Target, the UPF0102 protein HKN72_15605 of a Gemmatimonadota bacterium: MSKSPSKPADRTRPDVVPFPPHDLGAWGETTAARRLVSDGWAIVERNLCWGRREIDLVVRRGSLLAFVEVKTRSCAGFGGPEGAVTWKKRREIEAVARAYLARHPGLDLDIRFDVIAIVCDVRRRVLSYVHIEGAWRPDA

Starting nanobody: EVQLVESGGGLVQAGESLRLSCAASGSISGAMVVGWYRQPPGKQREGVAAIYSFGLTLYAESVKGRFAISKANAKNTVYLQMNSLRPEDTAVYYCKVSINGRRYWGQGTQVTVSS

Structure prediction before any mutation:
Amino acid sequence: MSKSPSKPADRTRPDVVPFPPHDLGAWGETTAARRLVSDGWAIVERNLCWGRREIDLVVRRGSLLAFVEVKTRSCAGFGGPEGAVTWKKRREIEAVARAYLARHPGLDLDIRFDVIAIVCDVRRRVLSYVHIEGAWRPDA
Amino acid sequence: EVQLVESGGGLVQAGESLRLSCAASGSISGAMVVGWYRQPPGKQREGVAAIYSFGLTLYAESVKGRFAISKANAKNTVYLQMNSLRPEDTAVYYCKVSINGRRYWGQGTQVTVSS
């Protein structure tokens, strides 16, 4: 008496639509970018790097240039979207912004550091979306 | 609210220097960007120099090497040192401060450079 393996798994079907990117952070950044565009922002840079440091989004609306950190959580069973950006992360973002402005001078630009906090469910439906404008200022 | 008052303008001959000052009525330690702008006769206002809260300075190409922006946070004052002045530098010079996305402008100070 022998048992045959079960039918081919559904994951082998060629017609299955792929789920969004597996990286929750990448999904959150894409979600934020779409919302920012709908709010009238132009996306200037994504994942702007300086050495090992990174800014998630650089966006512009008129004369305002915003450097945006995106924080994403899944399953909001406890607490809010998340805590503040750490002091170390703020310094890293500021260093990348400084390098960017040195290479892309604009005398009529104002700057701002923002946080976008996203909470989603397990199917990546947005449960909470908060754009914290001017979340911190450089301390020199 | 922050009020800005420019001073140091005047009439000078080409090749001379001037130092503009911009005194703020309140703290500018929280300013993200501080800058100088100018409006030449019959033209639109244009950027001259900017200094960011993290120390980066930027200049218009026409003034690089001749002008220097600085700030003294303890004095709530922004400076523009203008060397080797030319007749085309003739303009009303304005100080601008940006705090939390708000822009504050001074009244302007006239700089006239005669040939």

The target site joins helix residues Arg98 and Leu101, strand residues Asp110 to Phe113, and loops around Leu107 and Pro138. Every structure and binding outcome here is computed, not measured. Numbering is sequential along each chain, without an antibody scheme. All changes are to the binder, and the partners they contact belong to the target.

## Round 1

The changes p.Tyr52Leu and p.Phe54Gln replace CDR2 aromatics that both touch target Leu101 and Ile111. The variant is predicted to bind far worse. No reliable pose emerges, perhaps because this hydrophobic patch loses its cover.

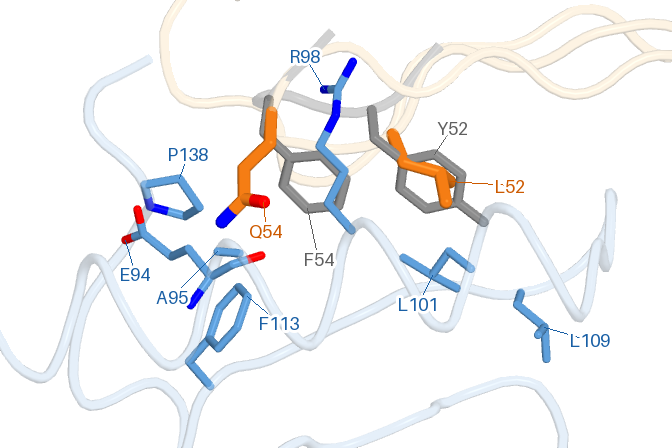
Changes p.Tyr52Leu and p.Phe54Gln overlaid on the parent's pose near target Leu101 and Phe113, with old side chains gray, new ones orange and target residues blue. Here and below, any dashes link polar atoms that lie close in one sampled model; the discussion ignores those that don't recur across predictions.

## Round 2

Here p.Tyr52Lys replaces the same tyrosine, and p.Gly55His a glycine grazing target Arg98. The pair is predicted to improve binding and enters the parent sequence. Lys52 hydrogen-bonds to the target backbone at Gly106 and Leu109, plausibly compensating for lost packing; His55 only brushes Arg98.

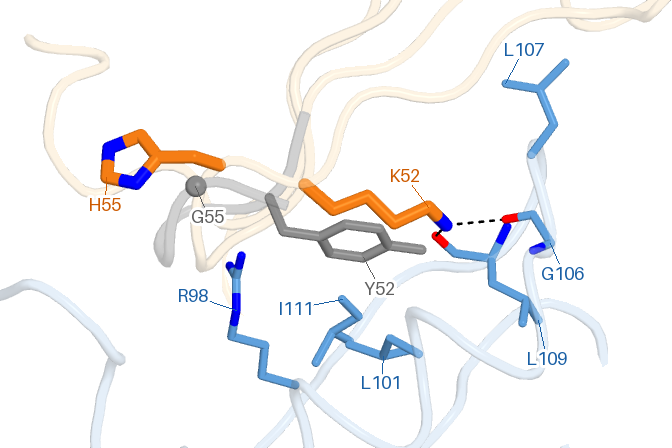
Changes p.Tyr52Lys and p.Gly55His near target Arg98, Gly106 and Leu109.

## Round 3

The changes p.Ser53Lys, p.Ser98Asp and p.Asn100Asp alter residues touching target Pro138, Asp110 and Arg112, respectively. They are predicted to impair binding severely, leaving the pose uncertain. Binder Asp98 may repel Asp110, to which the serine was hydrogen-bonded.

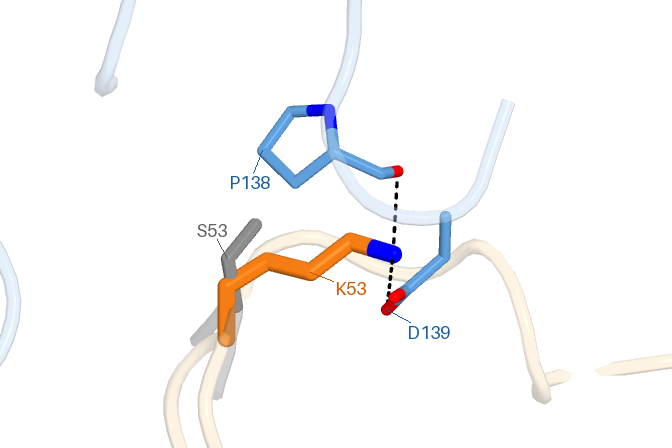
Change p.Ser53Lys beside target Pro138 and Asp139.

## Round 4

With p.Lys52Phe, p.His55Gly and p.Asn100Asp, the binder gives up the lysine's backbone bonds and contacts with target Arg98 and Arg112. Predicted binding is essentially unchanged, and the parent sequence stays. Phe52 covers Leu101 and Ile111, while Asp100 forms a salt bridge with Arg137, suggesting that this aspartate was not the main difficulty in round 3.

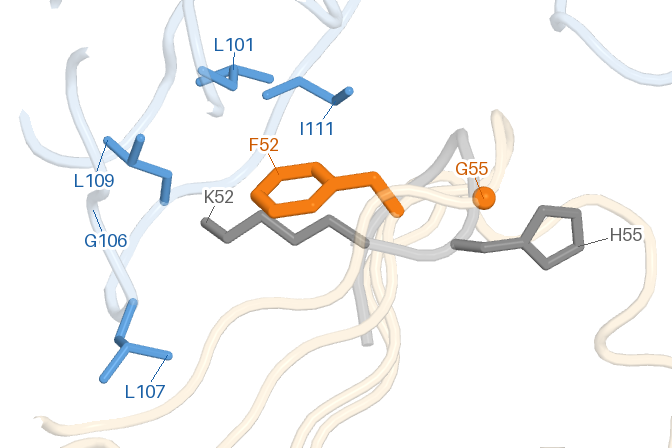
Changes p.Lys52Phe and p.His55Gly near target Leu101, Gly106 and Ile111.

## Round 5

The changes p.Val33Ile and p.Ala50Gly affect residues skimming target Leu109 to Ile111 and Leu107, respectively; p.Leu58Met replaces a leucine resting on Pro105 and Leu107. This design is predicted to bind much worse. It has no dependable pose, so contacts offer no explanation.

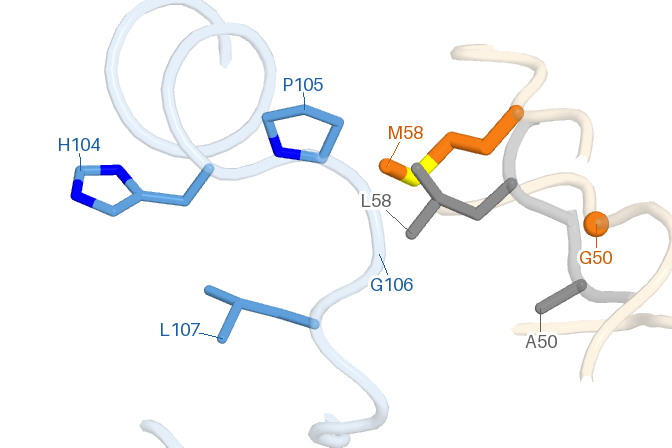
Changes p.Leu58Met and p.Ala50Gly near target Pro105 and Leu107.

## Round 6

In CDR1, p.Met32Glu replaces a methionine against target Ile111, Arg137 and Pro138. Alongside it, p.Lys52Tyr and p.Leu58Gln replace the backbone-bonding lysine and the leucine on Pro105 and Leu107. The combination is predicted to bind better and becomes the parent sequence.

Glu32 keeps Ile111 and Arg137, and Tyr52 covers Leu101 and Ile111 while bonding to the Gly106 backbone. Gln58 retains Pro105 and hydrogen-bonds to the backbone of Leu101 and Gly106. Combining packing with backbone bonds probably helps, although no change is isolated.

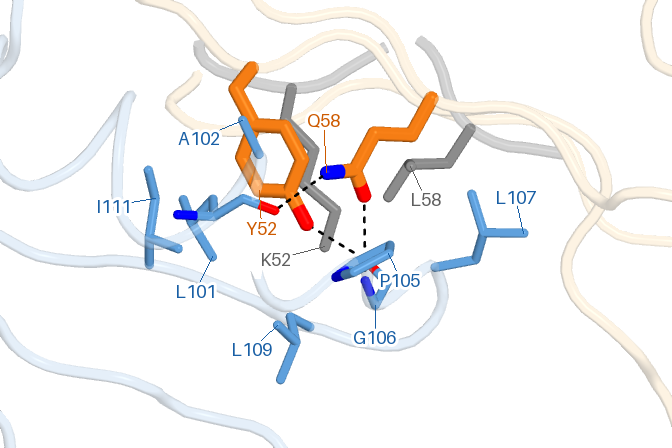
Changes p.Leu58Gln and p.Lys52Tyr near target Leu101, Pro105 and Gly106.

## Round 7

The change p.Val33Ile enlarges a residue on target Asp110, while p.Ile99Leu and p.Asn100Gly alter CDR3 residues grazing Arg137. Together they are predicted to impair binding greatly. Ile33 adds Ile111 and Leu99 meets Arg137, but binder Lys96 loses its backbone bond to Leu109 and Arg103 its salt bridge with Asp108. Extra bulk or glycine flexibility may displace CDR3.

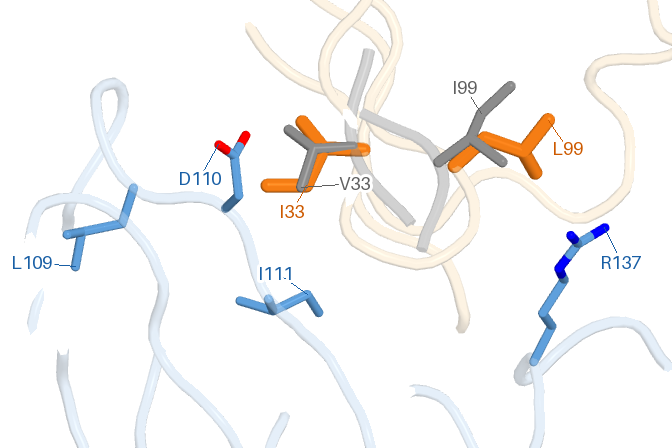
Changes p.Val33Ile and p.Ile99Leu near target Asp110, Ile111 and Arg137.

## Round 8

Here p.Phe54Gln removes a ring touching target Ala97, Arg98, Leu101, Ile111 and Phe113. It accompanies p.Leu56Met and p.Ser98Tyr, at residues contacting Leu101 and Ala102, and Asp110, respectively. The variant is predicted to bind worse. Its pose shifts: Gln54 has no stable partner, Met56 brushes target Trp50, and Tyr98 takes over Leu101 and Ile111, suggesting that this patch favors a hydrophobic partner.

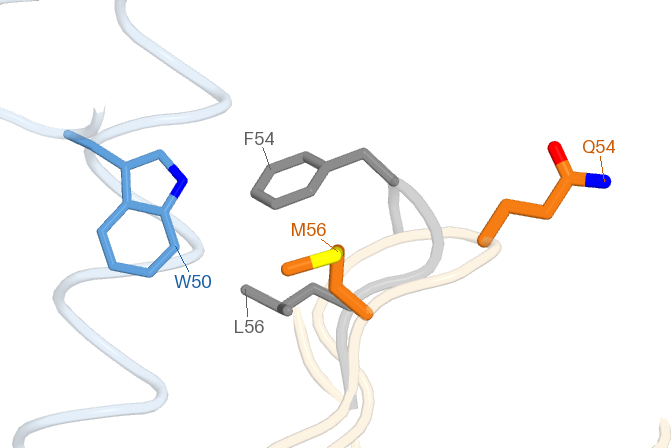
Changes p.Phe54Gln and p.Leu56Met near target Trp50, with the old binder overlaid on the new pose.

## Round 9

The changes p.Tyr52Phe, p.Phe54Glu and p.Leu56Asp involve three residues that all touch target Leu101. They are predicted to impair binding sharply, and no convincing pose results. Placing two carboxylates against a nonpolar surface is probably costly.

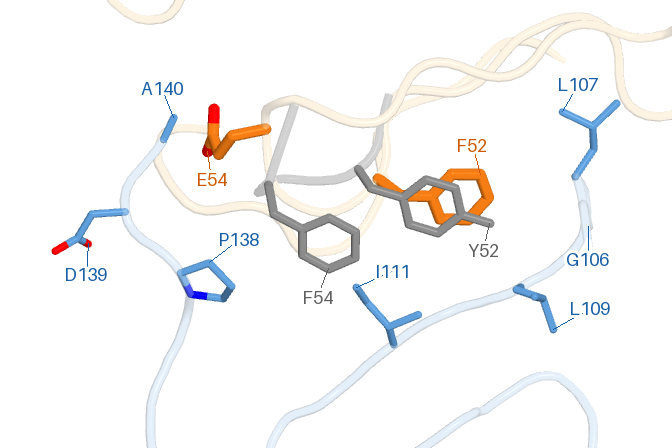
Changes p.Phe54Glu and p.Tyr52Phe overlaid on the parent's pose near target Leu107, Ile111 and Pro138.

## Round 10

With p.Tyr52Asp, p.Ser53Arg and p.Phe54Leu, the binder loses both rings on target Leu101 and Ile111 and the serine on Pro138. It is predicted to bind far worse. The pose is unresolved; leucine may be unable to offset two new charges beside the hydrophobic patch.

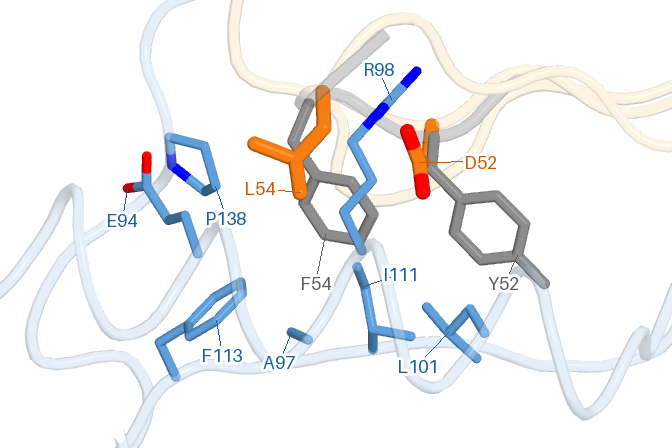
Changes p.Phe54Leu and p.Tyr52Asp overlaid on the parent's pose near target Leu101, Ile111 and Phe113.

## Round 11

The changes p.Gly30Pro and p.Gly101Ser replace glycines skimming target Arg137 and the Asp110 strand, respectively. The third, p.Lys96Thr, removes a lysine bonded to Asp110 and the Leu109 backbone. The set is predicted to impair binding markedly. Pro30 gains a backbone bond to Arg137 and Ser101 grazes Arg112, but Thr96 has no lasting contact, making the lost salt bridge a plausible cause.

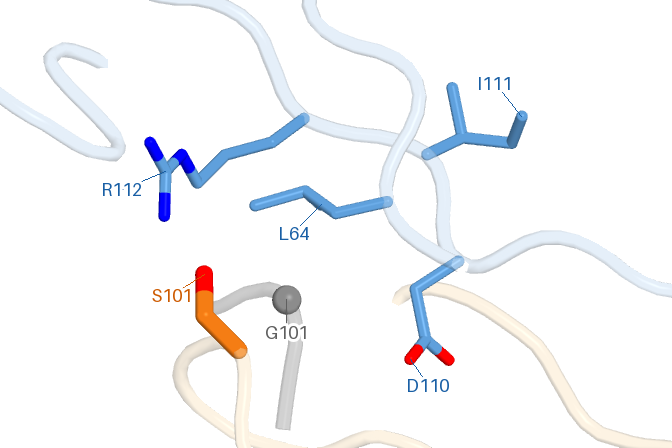
Change p.Gly101Ser near target Leu64, Asp110 and Arg112.

## Round 12

Here p.Gly30Ser alters the glycine near target Arg137, while p.Tyr52Arg and p.Phe54Val replace the rings on Leu101 and Ile111. The design is predicted to bind much worse. Ser30 makes no persistent contact, Arg52 bonds to the backbone as lysine did, and Val54 still reaches Ile111 and Phe113. Neither of the latter two covers Leu101, so a basic residue at 52 may work only with a large ring at 54.

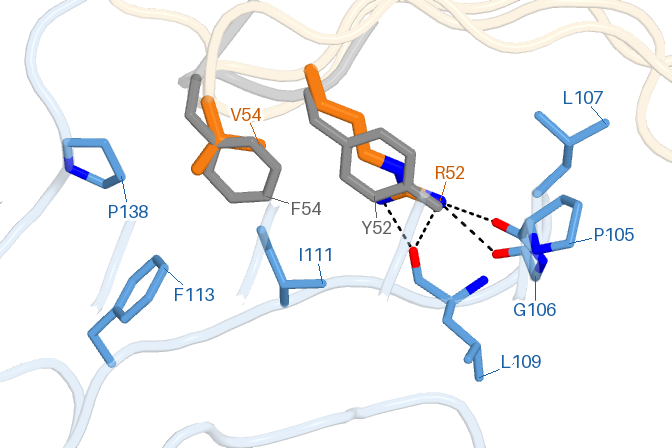
Changes p.Phe54Val and p.Tyr52Arg near target Gly106, Ile111 and Phe113.

## Round 13

The changes p.Ser53Lys and p.Phe54Glu replace residues on target Pro138 and the hydrophobic patch, and p.Arg103Tyr removes salt bridges to Asp108 and Asp110. The variant is predicted to bind far worse. No credible pose appears, possibly because packing and charge pairing are disrupted together.

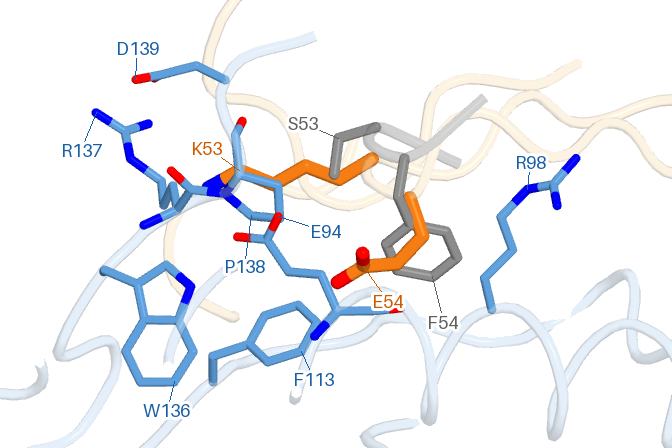
Changes p.Phe54Glu and p.Ser53Lys overlaid on the parent's pose near target Arg98, Phe113 and Pro138.

## Round 14

The changes p.Val33Ala, p.His55Gly and p.Leu56Ala shorten residues touching target Asp110, Arg98, and Leu101 and Ala102, respectively. They are predicted to improve binding and join the parent sequence.

Ala33 keeps Asp110, Gly55 has no steady partner, and Ala56 grazes Arg98 and Leu101. In CDR1, Ser29 now meets target Ala140, Gly30 bonds through its backbone to Asp139, and Glu32 reaches Asp110. Smaller side chains may let this loop settle closer, although binder Tyr37 loses Leu107.

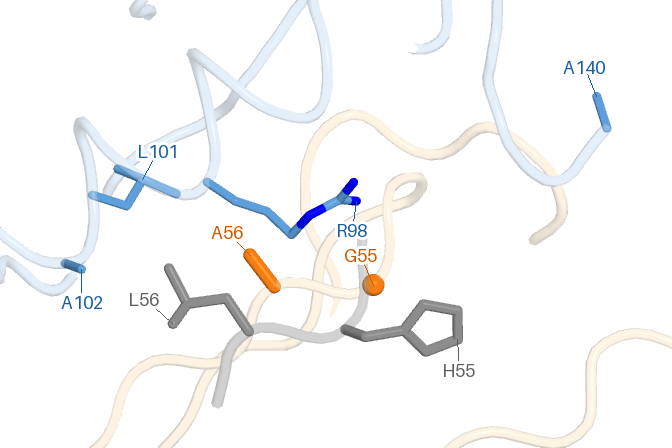
Changes p.Leu56Ala and p.His55Gly near target Arg98, Leu101 and Ala102.

## Round 15

The change p.Gln58Leu removes bonds to the target backbone at Leu101 and Gly106, and p.Asn100Arg removes one to Arg137. The pair is predicted to impair binding heavily. Leu58 packs against Leu101 and Leu107, Arg100 barely reaches Arg137, and the new CDR1 contacts disappear. Lost hydrogen bonds and repulsion between the arginines may both contribute.

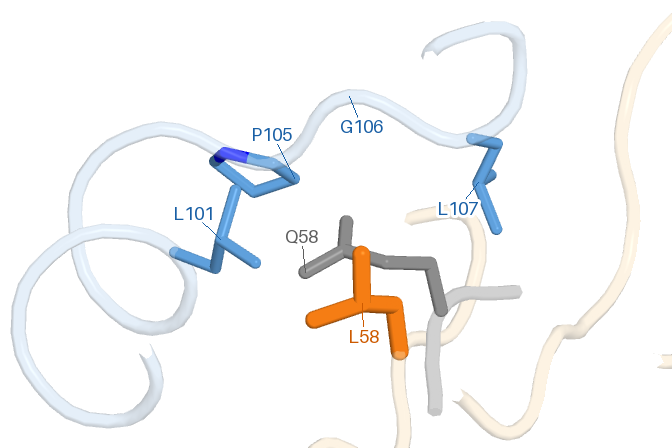
Change p.Gln58Leu near target Leu101, Pro105 and Gly106.

## The design and its interface

The best design comes from round 14: EVQLVESGGGLVQAGESLRLSCAASGSISGAEAVGWYRQPPGKQREGVAAIYSFGATQYAESVKGRFAISKANAKNTVYLQMNSLRPEDTAVYYCKVSINGRRYWGQGTQVTVSS

It carries p.Met32Glu, p.Val33Ala, p.Leu56Ala and p.Leu58Gln, and is predicted to bind far better than the starting nanobody, with a confidently modelled interface.

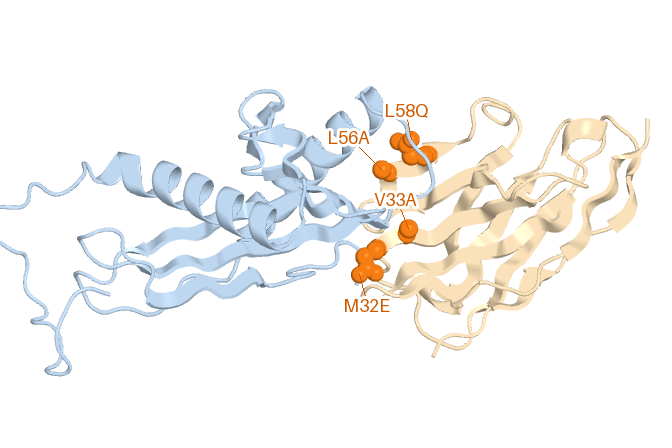
The final complex, with the target pale blue, the binder pale orange and side chains differing from the start as orange spheres.

The predictions favor binder Phe54 on the target patch around Leu101, Ile111 and Phe113. Beside it, position 52 accepts an aromatic ring or a lysine that bonds to the backbone, while Gln58 suits the exposed backbone of Leu101 and Gly106. Target Asp108 and Asp110 favor basic or hydrogen-bonding partners, supplied by binder Tyr37, Lys96, Ser98 and Arg103. Binder Glu32 lies along the Ile111 strand, Asn100 bonds to Arg137, and small residues suit positions 33, 53 and 56.

Although every change was tested in combination, the predictions argue against replacing Phe54, removing the basic residues at 96 or 103, enlarging positions 33 or 53, and placing like charges opposite target Asp110 or Arg137.